# Interface substitutions in a minibinder against an SH3 domain-containing protein

The target is an SH3 domain-containing protein from Betaproteobacteria.

Target sequence: MKKVSILLLAMFFTYPVFAKEFKTGTYFVKETALEERLAPNPKGKVTNRIYRQQKVDVLEVKGNWGRVSKYYDGEVEGEKGQVARWVLIKGLSTTRPSDLAQPTIKSDPRILKDAIPKVGENGLNENDIKILYKGATKFLNSGQCANVEYADKSVSKPNTYFVNCGGPNIFFTPSDL

Starting binder sequence: MLKSLEEYASAEEFAKDILAVAKDPKATFDEVKYARIVFYELFEEFSPEAQQELKKAFEKRLKQ

Modelled complex:
Amino acid sequence: MKKVSILLLAMFFTYPVFAKEFKTGTYFVKETALEERLAPNPKGKVTNRIYRQQKVDVLEVKGNWGRVSKYYDGEVEGEKGQVARWVLIKGLSTTRPSDLAQPTIKSDPRILKDAIPKVGENGLNENDIKILYKGATKFLNSGQCANVEYADKSVSKPNTYFVNCGGPNIFFTPSDL
Amino acid sequence: MLKSLEEYASAEEFAKDILAVAKDPKATFDEVKYARIVFYELFEEFSPEAQQELKKAFEKRLKQ
């Protein structure tokens, strides 16, 4: 009986492991939202967020983290010494990321240009944009608004949206539609 | 790039920086759009005079 030796040719080549080298410079936020932390590690206190397509400067690199602010007195954040804001660089791109796919919405001249955010702005998804258009249309059709100047999701009220028609915001929930 | 509202001494001081972005010919369209979002998220914090000035500035800029 002949023994057939099978040679595994794929194992003869060593591929050099190229460590990612992140550089300082101008970047754009690639993710829908990216947390800014007071330290260049996952345990750093989150103090802020930046959003898709925002232009940011990376001023310093530590491993996977980029510093995106000047150093400042940490006392305002309840910290000792100097702090800065750090983001994961993998959430950034050197080129402006493309616009996300947008739902097809009928034109309404009573809704001013750019009154309603695009999908991906402020962390909004397609369902959020549809809710905003329904709310805007409701207030236009009811006569509460002559024009819609802006609409967004509330940051302070859960599951709540608002429309601005030149005065104070008009808040609503999806169940109000 | 705009700072957070907490980093300003007053809403009036913040409104000046938002207005500066709206009027800056070097600001990208994305930067101007972001400043407009920030303005409307905090709309009630601004005086009626600041609200009107900022609305006019964004309207003029975004028509280009």
């Amino acid at each position: 009986m002949k023994k057939v030796s099978i040679l595994l040719l794929a194992m003869f080549f060593t591929y050099p492991v190229f460590a990612k080298e992140f550089k300082t410079g101008t970047y754009f936020v690639k993710e829908t939202a990216l947390e800014e932390r007071l330290a260049p590690n996952p345990k750093g206190k989150v103090t802020n967020r930046i959003y898709r397509q925002q232009k940011v400067d990376v001023l310093e690199v530590k491993g996977n983290w980029g510093r995106v602010s000047k150093y400042y007195d940490g006392e305002v954040e309840g910290e000792k010494g100097q702090v800065a804001r750090w983001v994961l660089i993998k959430g950034l791109s050197t080129t402006r990321p493309s616009d996300l796919a947008q739902p097809t919405i009928k034109s309404d001249p009573r809704i001013l240009k750019d009154a309603i955010p695009k999908v991906g702005e402020n962390g909004l998804n397609e369902n959020d944009i549809k809710i905003l258009y329904k709310g805007a249309t409701k207030f236009l059709n009811s006569g509460q608004c002559a024009n819609v100047e802006y609409a967004d999701k509330s940051v302070s009220k859960p599951n709540t949206y608002f429309v601005n028609c030149g005065g104070p915001n008009i808040f609503f929930t999806p169940s109000d539609l | 790039m705009l700072k957070s509202l907490e980093e300003y001494a007053s809403a009036e001081e913040f409104a000046k920086d938002i207005l500066a972005v709206a009027k800056d010919p070097k600001a990208t369209f994305d930067e101007v759009k972001y400043a407009r979002i920030v303005f409307y998220e905090l709309f009630e914090e601004f005086s009626p005079e600041a609200q009107q000035e900022l609305k006019k500035a964004f309207e003029k800029r975004l028509k280009q």

All structures and binding effects here are computed predictions, and experiments could show something different.

## The N-terminal loop and helix 2

The first trial combines M1I, at the binder's N-terminus, with E41L in helix 2, and the modelled interaction gets stronger. Ile1 keeps methionine's contact with target Val56 and also reaches Lys55 and Asp57. Leu41 replaces a carboxylate near the like-charged target Asp152 with a nonpolar side chain against Phe162. Added packing or reduced repulsion could explain the gain, and both substitutions are carried forward in the incumbent, the best design so far.

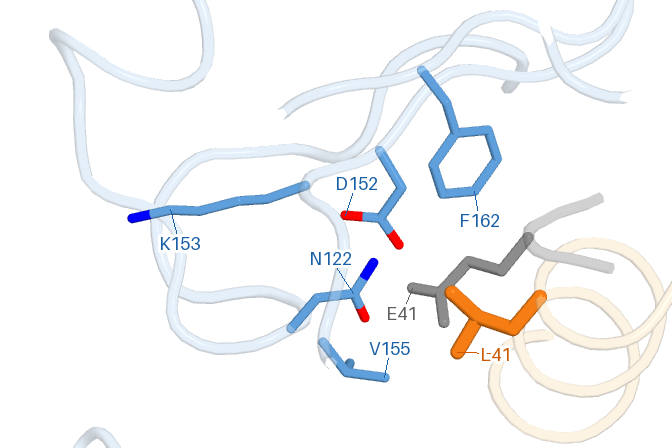
E41L, with the old side chain in gray, the new one in orange, and target residues including Asp152, Val155 and Phe162 in blue. These views use one predicted model apiece and draw its polar contacts as dashes; the text goes by what most predictions agree on, which may be fewer bonds.

Pairing E7V in the loop with E31K in helix 2 makes the modelled interaction much weaker. In the incumbent, Glu7 rests on target Ser69 and Lys70, and Glu31 forms a salt bridge with target Lys55. A lysine at position 31 might turn that attraction into repulsion, but the variant cannot be placed reliably, so the cause is uncertain. Both substitutions are dropped.

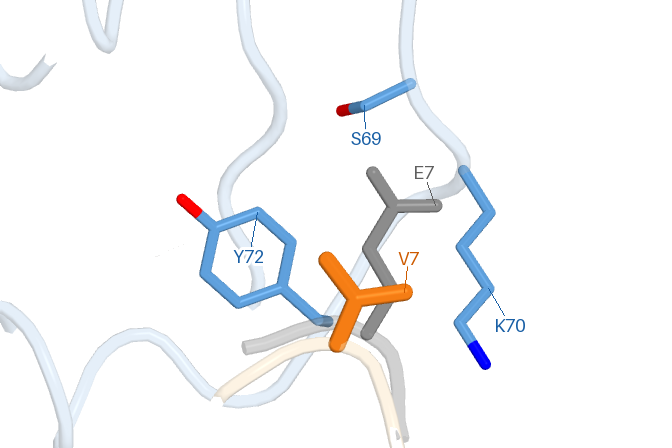
E7V, overlaid on the earlier design's pose, beside target Ser69, Lys70 and Tyr72.

With E7R and the helix 3 substitution L62E, the modelled interaction is weaker, and the incumbent stays. Binder Leu62 only grazes target Lys113 and Asp114 beforehand, and the variant's contacts cannot be predicted with confidence. Losing binder Glu7 is common to this trial and the previous one, though neither isolates its effect.

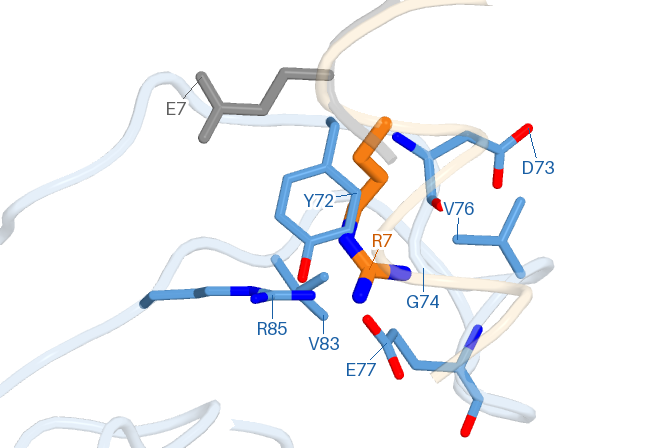
E7R, overlaid on the earlier design's pose, near target Tyr72, Glu77 and Arg85.

L41K alone leaves the modelled interaction essentially unchanged. Lysine gives up leucine's contact with target Phe162, lying instead against Val155 and forming a salt bridge with Asp152. The charge pair may roughly repay the lost packing. The incumbent keeps Leu41.

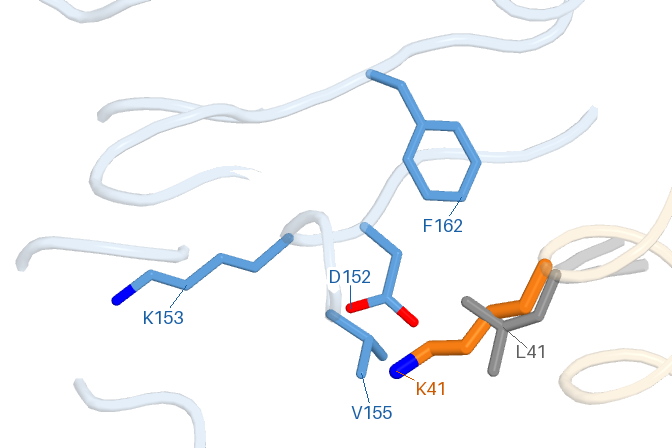
L41K among target Asp152, Lys153, Val155 and Phe162.

E6A in the loop and R36Q in helix 2 together give a much weaker modelled interaction. The incumbent's Glu6 touches target Tyr72 and pairs with Arg85, although it also lies near the acidic Glu77. Binder Arg36 hydrogen-bonds to the backbone of target Asp114 and Glu149. Alanine cannot form the salt bridge, and glutamine may lack arginine's reach, but no dependable pose emerges to support either explanation. Neither is kept.

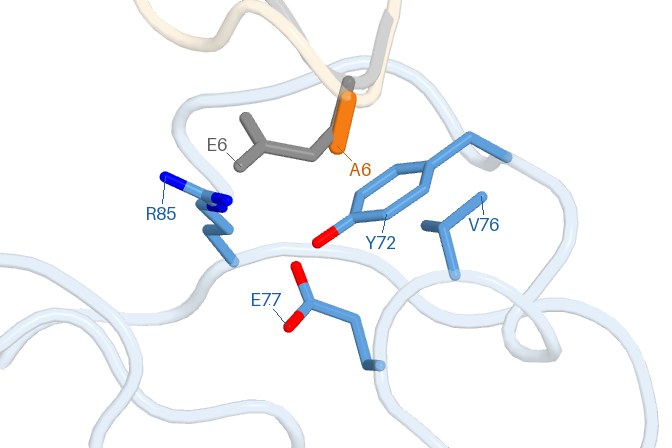
E6A, overlaid on the earlier design's pose, with target Tyr72, Val76, Glu77 and Arg85.

## Helix 2 and the surface around target Phe162

When L2A in the loop accompanies I37L in helix 2, the modelled interaction becomes stronger. Binder position 2 has no consistent target contact before or after. Leu37 retains isoleucine's contacts with target Asn122 and Tyr150 and extends to Asp152 and Phe162. The binder also shifts, bringing its Tyr34 against target Tyr51 and its Arg36 against target Tyr150. Leucine branches farther from the backbone and plausibly fits this surface better, though an indirect effect of L2A remains possible. Both enter the incumbent.

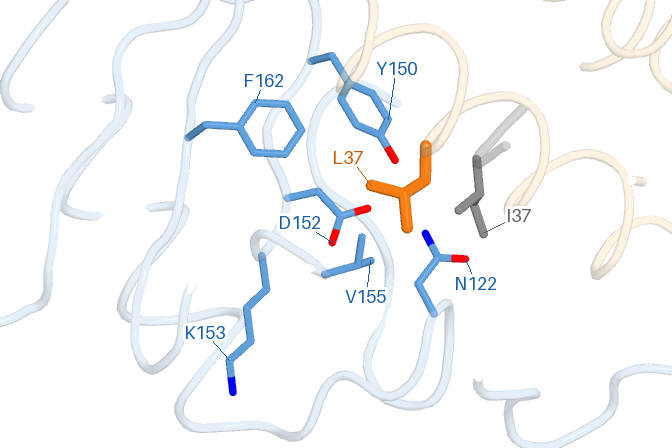
I37L with target residues including Asn122, Tyr150, Asp152 and Phe162.

L41E restores the starting residue, and the modelled interaction gets much stronger. Leu41 lies against target Val155 and Phe162. Glu41 keeps the Phe162 contact while hydrogen-bonding to the side chains of target Ser154 and Ser156 and the backbone of Val155 and Ser156; its own backbone bonds to target Asn169. Hydroxyls and backbone amides are good partners for a carboxylate. In the starting design this glutamate sits near target Asp152, so its value probably depends on the surrounding residues and the shifted pose. This variant becomes the incumbent.

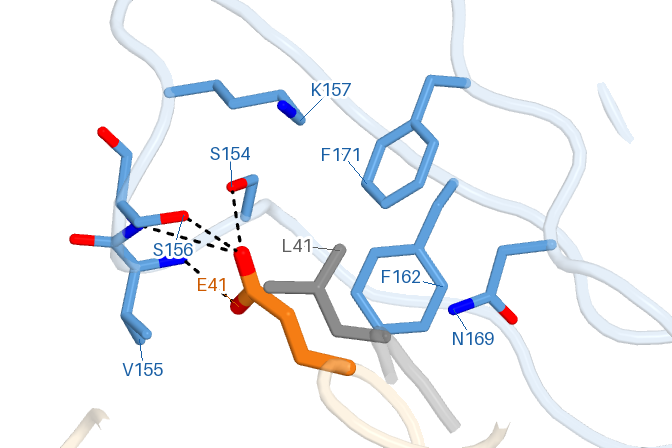
L41E with target residues including Ser154, Val155, Ser156, Phe162 and Asn169.

## Contacts near target Glu121, Glu149 and Gly167

The combination of E7Y and the helix 2 substitution K33E weakens the modelled interaction and is set aside. Binder Glu7 now contacts target Tyr72 and pairs with Arg85, whereas Tyr7 finds no steady partner. At binder position 33, a salt bridge with target Glu121 gives way to neighbouring negative charges. Either change could contribute.

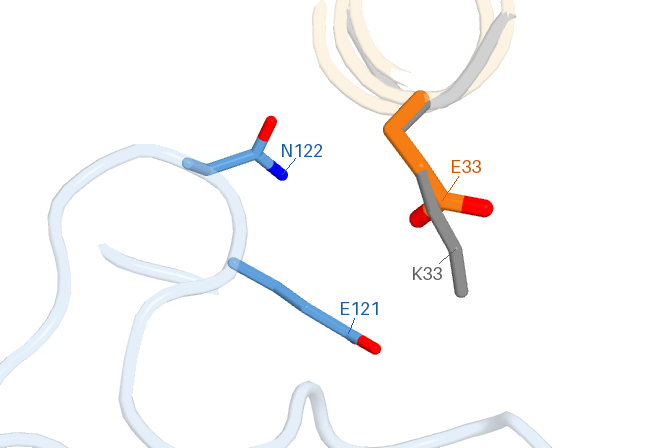
K33E beside target Glu121 and Asn122, with the old binder overlaid on the new pose.

After Y40W, in helix 2, the modelled interaction is much weaker. Both rings lie against target Glu149, Tyr150, Phe162 and Asn164, but tryptophan lacks tyrosine's hydrogen bond to Glu149. Binder Arg36 also loses its packing against target Asp114, as does binder Phe43 against target Gly166. The site appears to favor tyrosine's hydroxyl and smaller ring, and Tyr40 is retained.

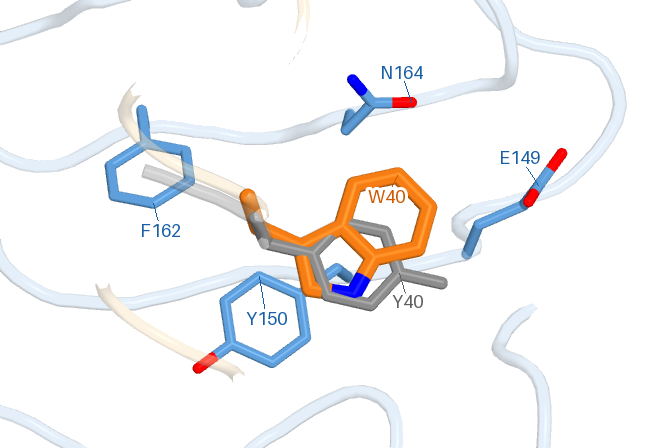
Y40W against target Glu149, Tyr150, Phe162 and Asn164.

K33H makes no appreciable difference to the modelled interaction. Histidine still touches target Glu121, and although the salt bridge disappears, the residue's backbone gains a hydrogen bond to target Asn122. That charge pair therefore seems replaceable. Lys33 stays in the incumbent.

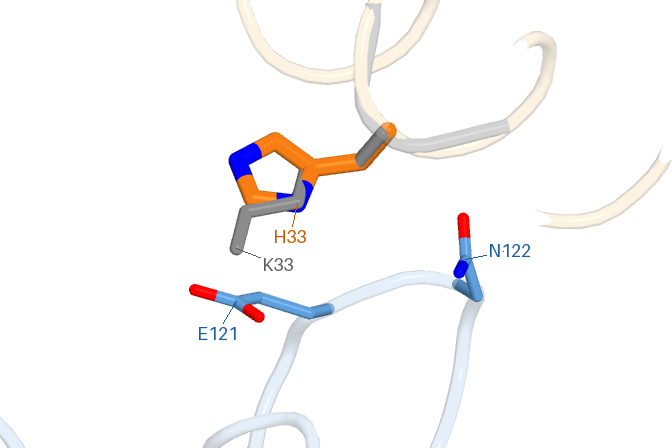
K33H beside target Glu121 and Asn122, with the old binder superimposed on the new pose.

With K33Y and L62R together, the modelled interaction again holds about level. Tyr33 trades the salt bridge for packing across target Pro117, Glu121 and Asn122 and a hydrogen bond to Asp152. Arg62 preserves leucine's contact with target Asp114 and bonds to the backbone of Lys113. Losses in the binder's loop, including Glu7's salt bridge with target Arg85, may offset these additions. The pair is not adopted.

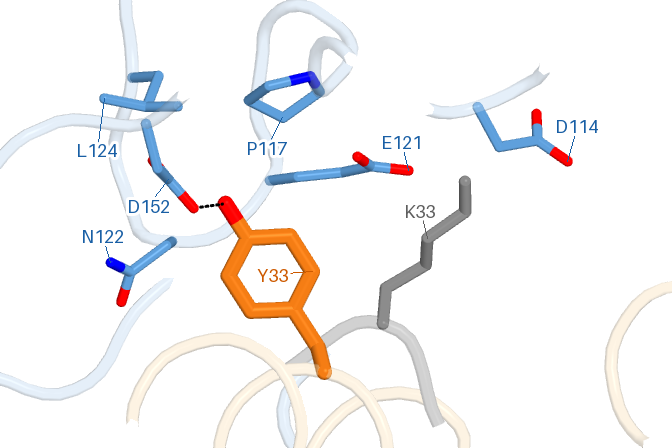
K33Y with target residues including Pro117, Glu121, Asn122 and Asp152.

K33H returns alongside F43W in helix 2, yielding a weaker modelled interaction. Because K33H alone is neutral, F43W is the likelier cause, by itself or in combination. Trp43 keeps phenylalanine's contacts with target Gly166 and Gly167 and even adds a hydrogen bond to the Gly167 backbone. However, His33 now only brushes the target, and binder Arg36 loses its packing against target Asp114, suggesting that the larger ring unsettles the helix's fit. The incumbent is unchanged.

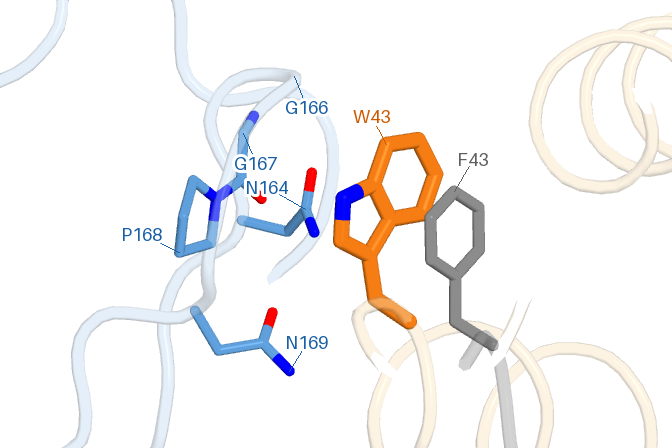
F43W near target Asn164, Gly166, Gly167, Pro168 and Asn169.

## The loop before helix 2 and the helix face

K26N leaves the modelled interaction about as strong as before and is not carried forward. Lys26, in the loop preceding helix 2, has no persistent target contact, and Asn26 scarcely reaches target Lys55, consistent with a peripheral position.

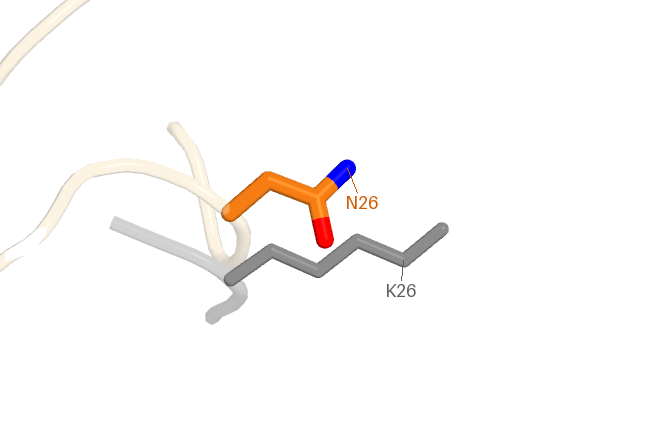
K26N, with no target residue close enough to be drawn.

L37R weakens the modelled interaction. Arginine stays against target Asn122 and Tyr150, adding contact with Tyr51, a hydrogen bond to Asn122 and a salt bridge with Asp152. It loses leucine's contacts with target Val155 and Phe162, and the polar gains apparently do not make up for this nonpolar packing. Leu37 remains.

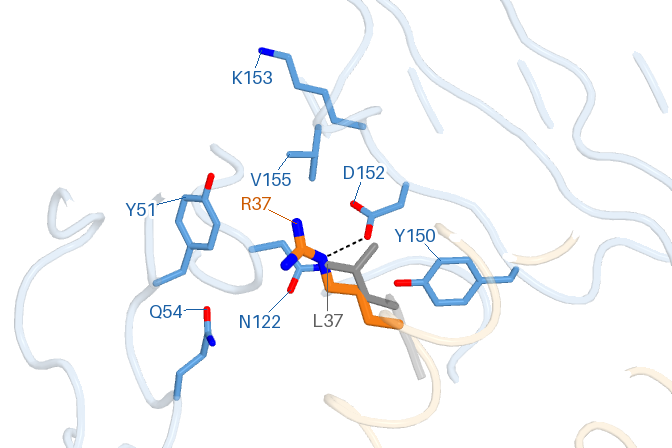
L37R with target residues including Tyr51, Asn122, Tyr150 and Asp152.

With L37I and F43I, the modelled interaction gets much weaker, and neither is retained. Of the target surface that Leu37 covers, Ile37 keeps only Tyr150. Ile43 leaves target Gly166 and Gly167 and merely skims Asn164 and Asn169. Isoleucine's compact, β-branched shape may fall short at both sites, though the trial cannot apportion the loss.

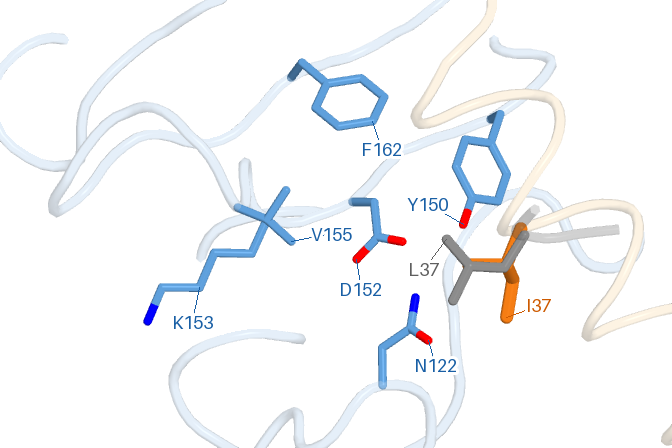
L37I with target residues including Asn122, Tyr150, Val155 and Phe162.

## What the target wants from a binder

The best design overall is the incumbent established by L41E. It carries M1I, L2A and I37L, with position 41 back to glutamate. Its interface is confidently predicted, and its modelled interaction is much stronger than that of the starting design.

Final binder sequence: IAKSLEEYASAEEFAKDILAVAKDPKATFDEVKYARLVFYELFEEFSPEAQQELKKAFEKRLKQ

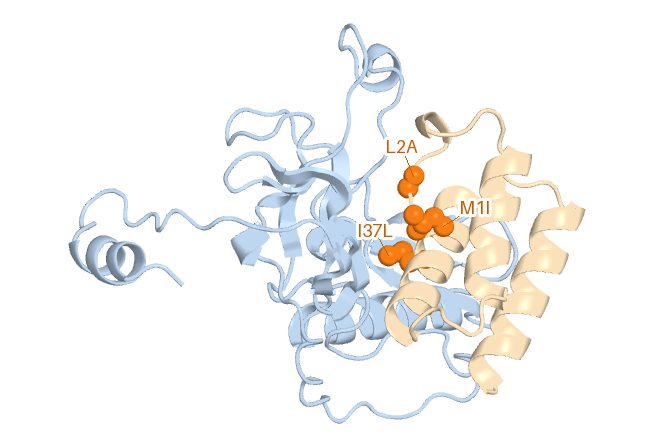
The final complex, with the target in pale blue, the binder in pale orange and the side chains that differ from the start as orange spheres.

The predictions favor an interface carried by helix 2. Position 37 suits a leucine that spans target Tyr150, Val155 and Phe162, and position 40 a tyrosine that combines ring packing with a hydrogen bond to target Glu149. Position 41 suits glutamate, provided the pose lets it reach target Ser154 and Ser156, while position 43 suits phenylalanine against target Gly166 and Gly167.

Around this core, the favored design pairs its Glu7 with target Arg85, its Asp30 with target Arg96 and its Lys55 with target Glu149. Binder Glu6, Glu7, Glu31 and Arg36 seem worth preserving, although the evidence comes only from paired substitutions. Binder positions 26 and 33 are more tolerant.

The predictions argue against tryptophan at position 40 and arginine at 37. Less directly, they disfavor isoleucine at 37, tryptophan or isoleucine at 43, and an acid at 33 facing target Glu121. An added salt bridge or hydrogen bond brings no predicted benefit in these trials when it costs packing along the core of helix 2.